The target, an NlpC/P60 domain-containing protein from Croceicoccus, offers a site made largely of loops, where exposed hydrophobic side chains and small glycines and alanines lie among several arginines. A binder has to cover the nonpolar patches while accommodating the charges and backbone groups around them. The design studied here is a 70-residue minibinder with three helices.

Target sequence: MSNPHTVAAAEAFVGSPFRLRGRDPMTGLDCVGLIAAVTDRVGGKARPPTSYGLRNTSINAMLSSASASGLRRTENPSAGDVLLFDLGAGQFHLAVAVGPEAIVHAHAGLRKVVQGKPDPSWKRIAAWQIPTHFKD

Starting binder: MSKEEEIRELERKAEEYYREMVEKYGPPPEEEGLSEEEKRELRLMVMGQSDDPEPRRNFIRYRRLLEELD

Predicted structure:
Amino acid sequence: MSNPHTVAAAEAFVGSPFRLRGRDPMTGLDCVGLIAAVTDRVGGKARPPTSYGLRNTSINAMLSSASASGLRRTENPSAGDVLLFDLGAGQFHLAVAVGPEAIVHAHAGLRKVVQGKPDPSWKRIAAWQIPTHFKD
Amino acid sequence: MSKEEEIRELERKAEEYYREMVEKYGPPPEEEGLSEEEKRELRLMVMGQSDDPEPRRNFIRYRRLLEELD
Repeated sequence: MSNPHTVAAAEAFVGSPFRLRGRDPMTGLDCVGLIAAVTDRVGGKARPPTSYGLRNTSINAMLSSASASGLRRTENPSAGDVLLFDLGAGQFHLAVAVGPEAIVHAHAGLRKVVQGKPDPSWKRIAAWQIPTHFKD
Repeated sequence: MSKEEEIRELERKAEEYYREMVEKYGPPPEEEGLSEEEKRELRLMVMGQSDDPEPRRNFIRYRRLLEELD
């Protein structure tokens, strides 16, 4: 089921700067920072990984942090859910779904959080619902 | 070309593409204070997220070569 509060939270961060390891929408977010910011905005308590890399071992840290942040794994994501993509060769990327083919994500090349369409070559390998019962 | 030589060539191509993106969109604000590994990671993110097919192919090849070398 879609969650319009989570969609609105993600959309509010569009335009925030990109920053590797960034956790503050005013100074910059990376993909992990965006998910943490959305989680915190909708009433969760984000527990982002303390280390993050592009290797396969960092996916385990990301999965553990999603669990520690209270995110619930789902096989059928809808708007408001977190998506984890494999971009190829083990590079991972996080986004928030905001529509059937629409995501909000921190884009390193464009230097900011943008709304866009995921590239067709990206493979979705996990998704989670963000808990919102703390905050509305 | 050896795997090590191919890796260096792909890193040079990643740097070239990153410079093009910096010229177009400006430098990222975080460059000060990043380790050399973090700078490499950022350049690879820029390639991996590119809409352009050649940077994406180069990114995928580079990552596979690193996995083969450990």

Every structure and every verdict on binding below is computed, with nothing measured. Each candidate is made from the incumbent, the best design so far, and compared with it. Mutations are always in the binder, and the residues they are said to contact belong to the target.

The first candidate is Y25→K + E41→N + M45→I. In the starting binder, Y25 of helix 1 rests on target L110. In helix 2, E41 forms a salt bridge with target R21 and touches L54, while M45 lies against F18 and L20. The modelled interface deteriorates sharply, and the starting design stays. No reliable bound arrangement emerges. Losing an aromatic ring, a charge pair and a flexible hydrophobic chain together may be too much, but the blame cannot be divided.

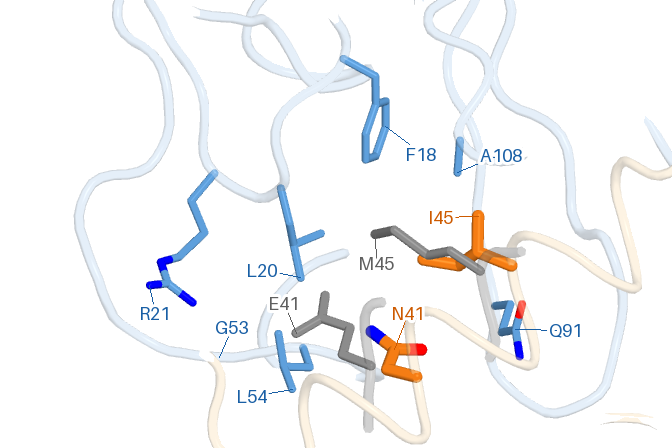
Binder M45→I and E41→N near target F18, L20, R21 and L54, with old side chains gray, new ones orange and target residues blue. Here and below, any dashes link polar atoms that lie close in one sampled model; the text follows the consensus of the predictions, so the two can differ.

E67→Y changes a helix 3 glutamate that only grazes target A89 and G90. The result is a better predicted binder and becomes the incumbent. Y67 packs against target R55, plausibly because a broad ring suits arginine's long chain and flat tip. Binder I60 also settles onto target G88, and binder R56 trades its hydrogen bond to the L87 backbone for a salt bridge with D119.

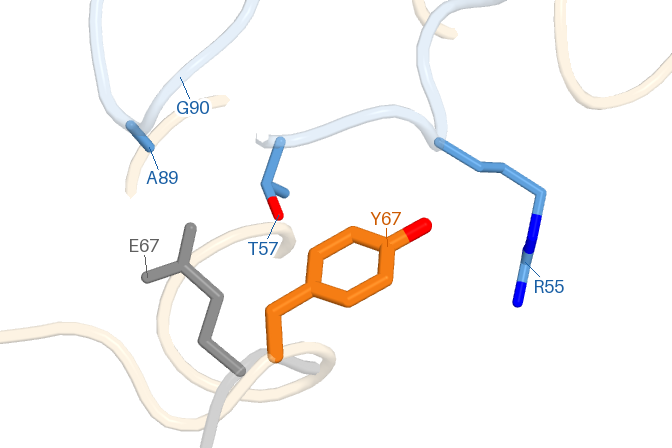
Binder E67→Y with target R55, T57, A89 and G90.

R63→F replaces a helix 3 arginine that hydrogen-bonds to the backbone of target L54 and A89 and lies against A89 and Q91. The mutation is predicted to be harmless, with no gain, so R63 stays. The phenyl ring contacts target L54, R55 and A89, and this packing may offset the lost hydrogen bonds.

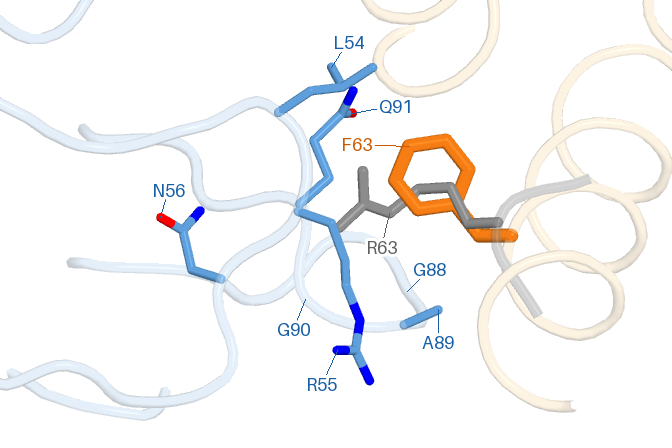
Binder R63→F beside target L54, R55, A89 and Q91.

L42→A shortens the helix 2 leucine that sits on target F18. This is expected to reduce affinity and is dropped. Alanine makes no lasting contact, and binder R63 loses its packing on target Q91. A methyl group is probably too short to cover the phenylalanine ring.

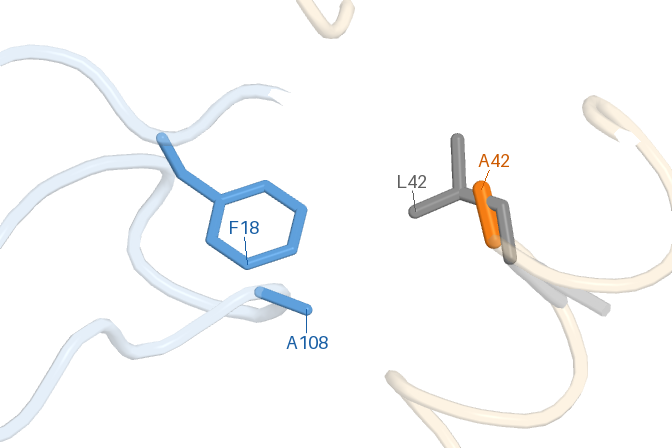
Binder L42→A with target F18 and A108.

E38→D + E41→P + Y67→L alters both helix 2 glutamates that pair with target R21. Both also touch L20, E41 reaches L54, and binder Y67 lies on target R55. The candidate is a far poorer predicted binder and is discarded. It cannot be placed on the target with confidence. Proline inside a helix removes a backbone hydrogen bond and could distort this segment, although the shorter acid and the missing ring may contribute.

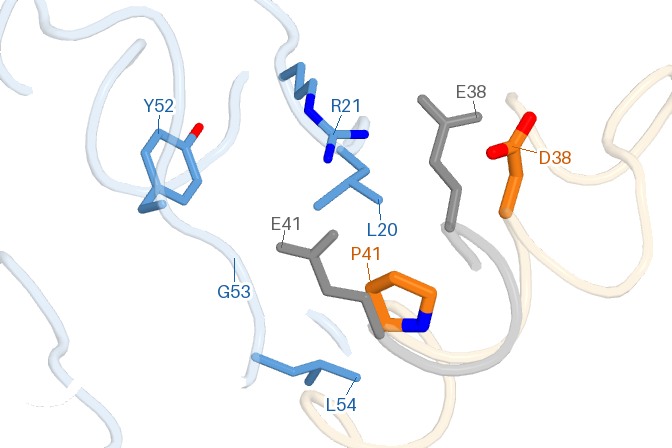
Binder E41→P and E38→D near target L20, R21 and L54.

R63→T returns to the arginine that bonds to the backbone of target L54 and A89. The modelled interface holds level, and the incumbent is unchanged. Threonine keeps only the packing on A89. Since a large ring and a small polar side chain both serve, arginine's hydrogen bonds seem to add little net benefit, and replacement packing may not be needed.

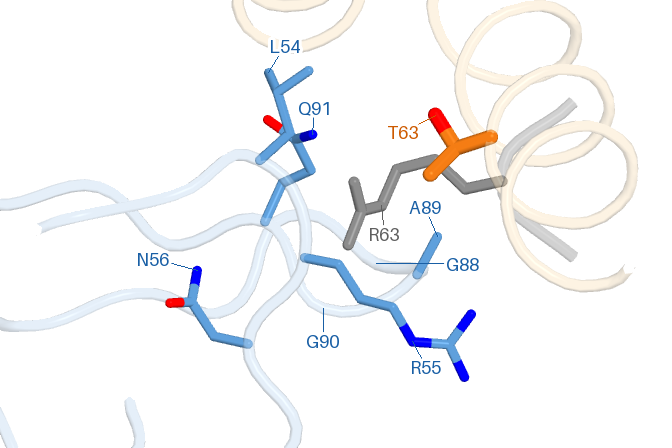
Binder R63→T beside target L54, A89 and Q91.

In M45→E + Q49→Y + I60→A, the original methionine covers target F18, L20 and A108, the glutamine hydrogen-bonds to H93 and the A108 backbone, and the isoleucine rests on G88. The combination is predicted to be very harmful and is rejected. No dependable complex is obtained. A carboxylate on a hydrophobic patch and a bulky ring in a polar niche are both plausible causes, but none of the mutations is tested alone.

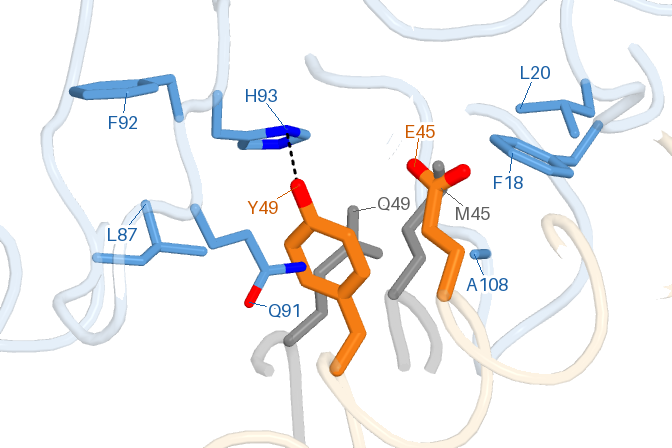
Binder Q49→Y and M45→E among target F18, L20, H93 and A108.

P27→A affects a proline in the loop after helix 1 that just brushes target R111. Predicted binding is about the same, so proline stays. Alanine brushes R111 too. Among shifts elsewhere, binder E37 meets target R55 while binder E38 and E41 leave L20. The proline ring itself appears dispensable.

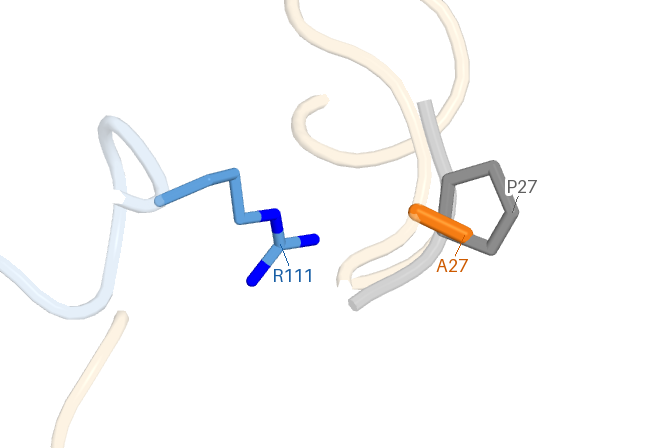
Binder P27→A next to target R111.

I60→H puts an imidazole in place of the helix 3 isoleucine lying on target G88. The modelled interface deteriorates, and isoleucine is retained. Histidine touches both G88 and A89, while binder R63 loses its packing on target Q91. The polar ring may fit this flat stretch of loop less well than an aliphatic chain, despite its wider reach.

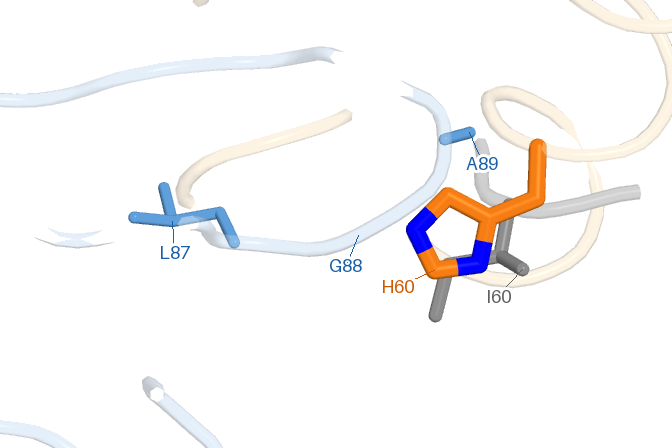
Binder I60→H over target L87, G88 and A89.

E37→D shortens a helix 2 acid with no consistent target contact. It is predicted to be neither helpful nor harmful and is not adopted. Aspartate barely reaches target L54; binder L34 gains contact with L20, and binder I60 loses G88. A peripheral position that keeps its charge probably has little to lose.

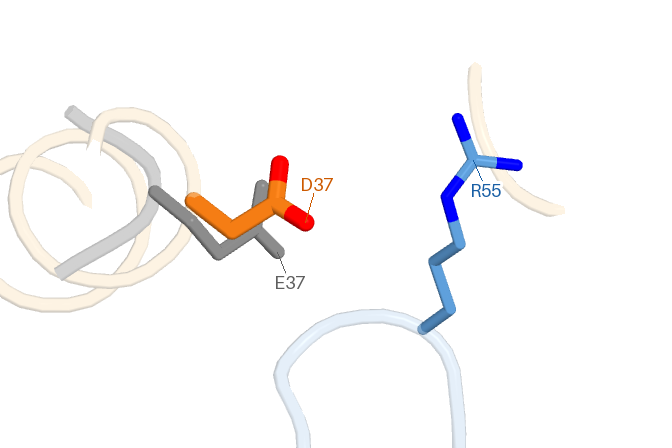
Binder E37→D near target R55.

V46→A trims the helix 2 valine that packs against target A108 and G109. A poorer predicted binder results, so valine stays. Alanine keeps A108 but no longer reaches G109, and binder R56 switches from D119 to the L87 backbone. With such small target residues, the binder probably has to supply the bulk that fills the gap.

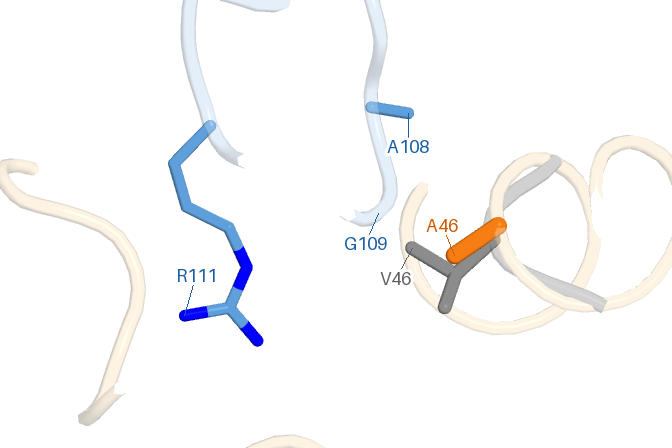
Binder V46→A with target A108, G109 and R111.

M21→A + G26→D + L42→R changes a helix 1 methionine on target G109, a loop glycine whose backbone hydrogen-bonds to R111, and the leucine on F18. This is expected to reduce affinity greatly, and nothing is carried forward. The binding mode becomes too uncertain to read. Position 42 has already proved sensitive, and arginine would bring positive charge to a hydrophobic spot near target arginines. Replacing glycine could also strain the loop.

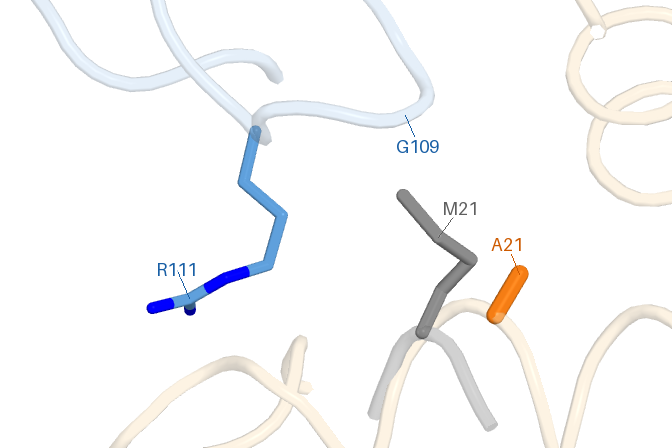
Binder M21→A near target G109 and R111.

E37→R + M45→T + R56→A involves a glutamate without a regular partner, the methionine on target F18, L20 and A108, and the helix 3 arginine paired with target D119. The set is predicted to be harmful and is abandoned. R37 and A56 make no persistent contacts, and T45 only skims target L54, Q91 and A108. Binder F59 gains L54, but several contacts disappear, including the hydrogen bond from binder Q49 to target H93. Uncovering F18 and L20 is a likely cost, though it cannot be separated from the charge changes.

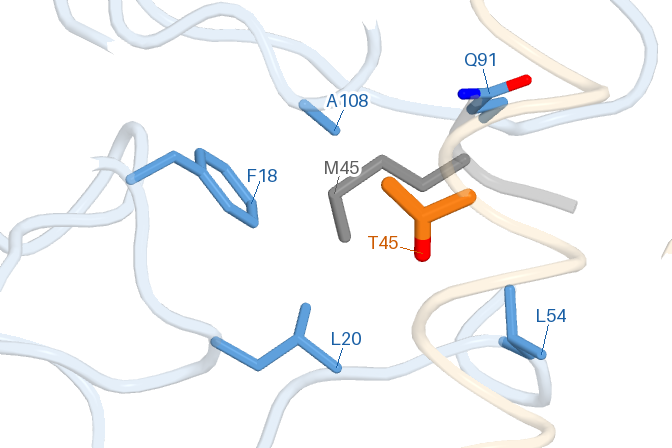
Binder M45→T among target F18, L20, L54, Q91 and A108.

M21→Q + Y25→H + E30→P replaces the methionine on target G109, the tyrosine on L110, and a loop glutamate that forms a salt bridge with R19. The modelled interface improves, and all three mutations enter the incumbent. H25 still packs on L110, whereas Q21 only grazes G109 and R111, and P30 hardly touches R19. Binder Q49 gains packing on target H107, and binder R56 moves from D119 to the L87 backbone. These contacts do not readily explain the gain. Proline may stiffen the loop, but no single mutation can be credited.

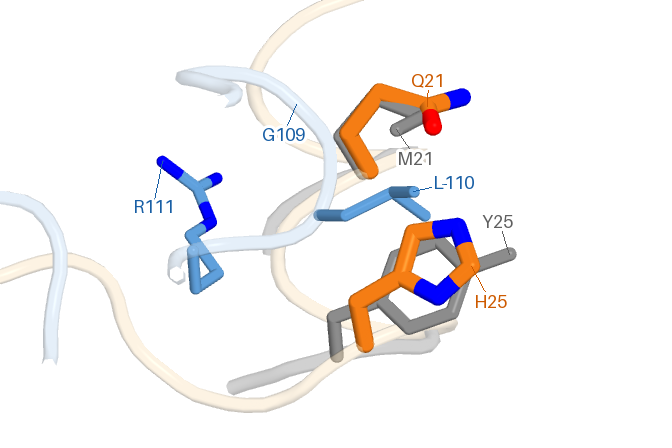
Binder Y25→H and M21→Q beside target G109, L110 and R111.

L69→M changes a leucine near the binder's C-terminus that lies on target T57 and A89. Expected affinity is essentially unchanged, and leucine is kept. Methionine makes the same contacts, as might be expected from a similarly sized hydrophobic chain.

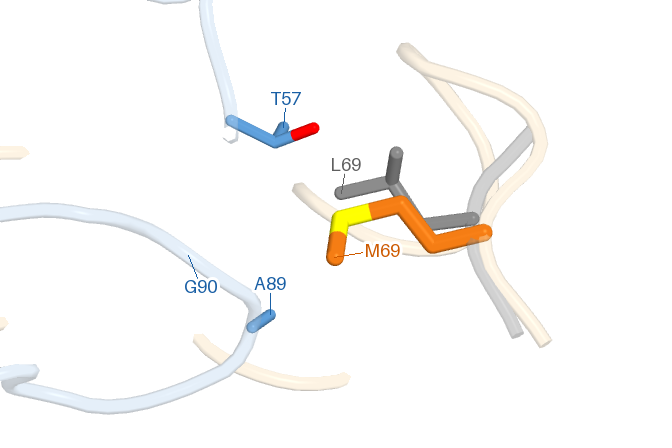
Binder L69→M with target T57, A89 and G90.

V22→H + E41→N + L69→Y alters a helix 1 valine at the fringe of target R111, the glutamate that pairs with R21 and touches L20 and L54, and the leucine on T57 and A89. Together they are predicted to be harmless but no better, so the incumbent stands. H22 stays marginal, N41 barely meets L54, and Y69 packs on and hydrogen-bonds to target N56. Binder L44 leaves L54, while binder E38 takes up a salt bridge with R21, perhaps compensating for E41. Tolerance of E41→N here points to Y25→K or M45→I in the first candidate, although the backgrounds differ.

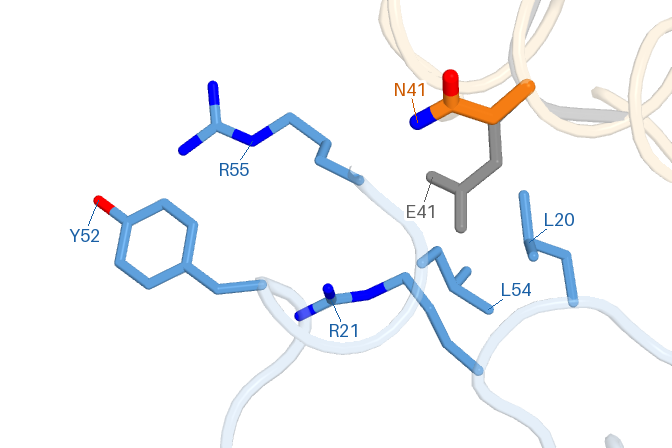
Binder E41→N near target L20, R21 and L54.

V22→A shrinks that same valine, which scarcely touches target R111. The mutation is expected to enhance affinity and is adopted. Alanine is just as marginal, but binder L42 now also reaches target L20, and the backbone of binder Y67 hydrogen-bonds to R55; binder L44 loses L54. The effect is probably indirect, perhaps because alanine favors a helix more than valine does.

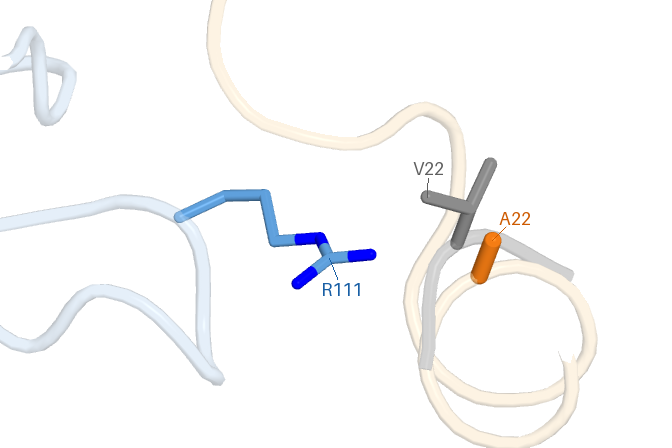
Binder V22→A next to target R111.

This design is the best overall, carrying M21→Q + V22→A + Y25→H + E30→P + E67→Y. It is a far better predicted binder than the start, with a confidently modelled interface.

Final binder: MSKEEEIRELERKAEEYYREQAEKHGPPPPEEGLSEEEKRELRLMVMGQSDDPEPRRNFIRYRRLLYELD

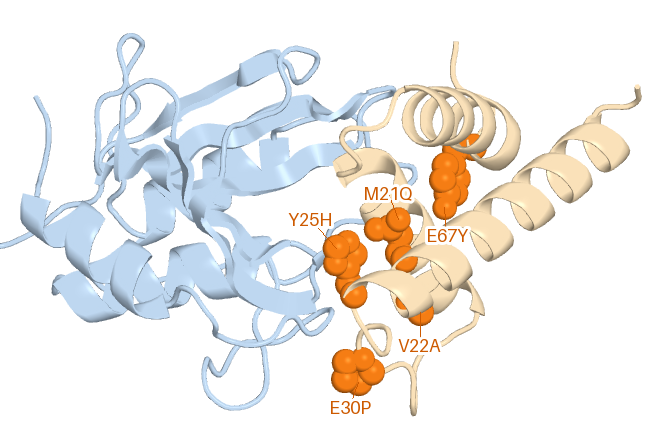
The final complex, with the target pale blue, the binder pale orange and side chains that differ from the start as orange spheres.

The predictions favor a hydrophobic face on binder helix 2, with L42 on target F18 and L20 and V46 filling the space at A108 and G109. M45 lies on F18, and Q49 supplies hydrogen bonds to target H107 and the A108 backbone. Both look worth keeping, though they are only changed in combinations. On helix 3, the models prefer aliphatic I60 over target G88 and aromatic Y67 against R55. The best design also keeps a ring at binder position 25 on target L110, loop backbone bonds to R111, and an acid within reach of R21.

Binder positions 27, 63 and 69 tolerate the substitutions tried, as does 37 with a shorter acid, while alanine is favored at 22. The predictions argue against trimming L42 or V46 to alanine and against histidine at 60. Less certainly, because the evidence comes from combined mutations, they disfavor charged side chains facing target F18 and L20, and proline within helix 2.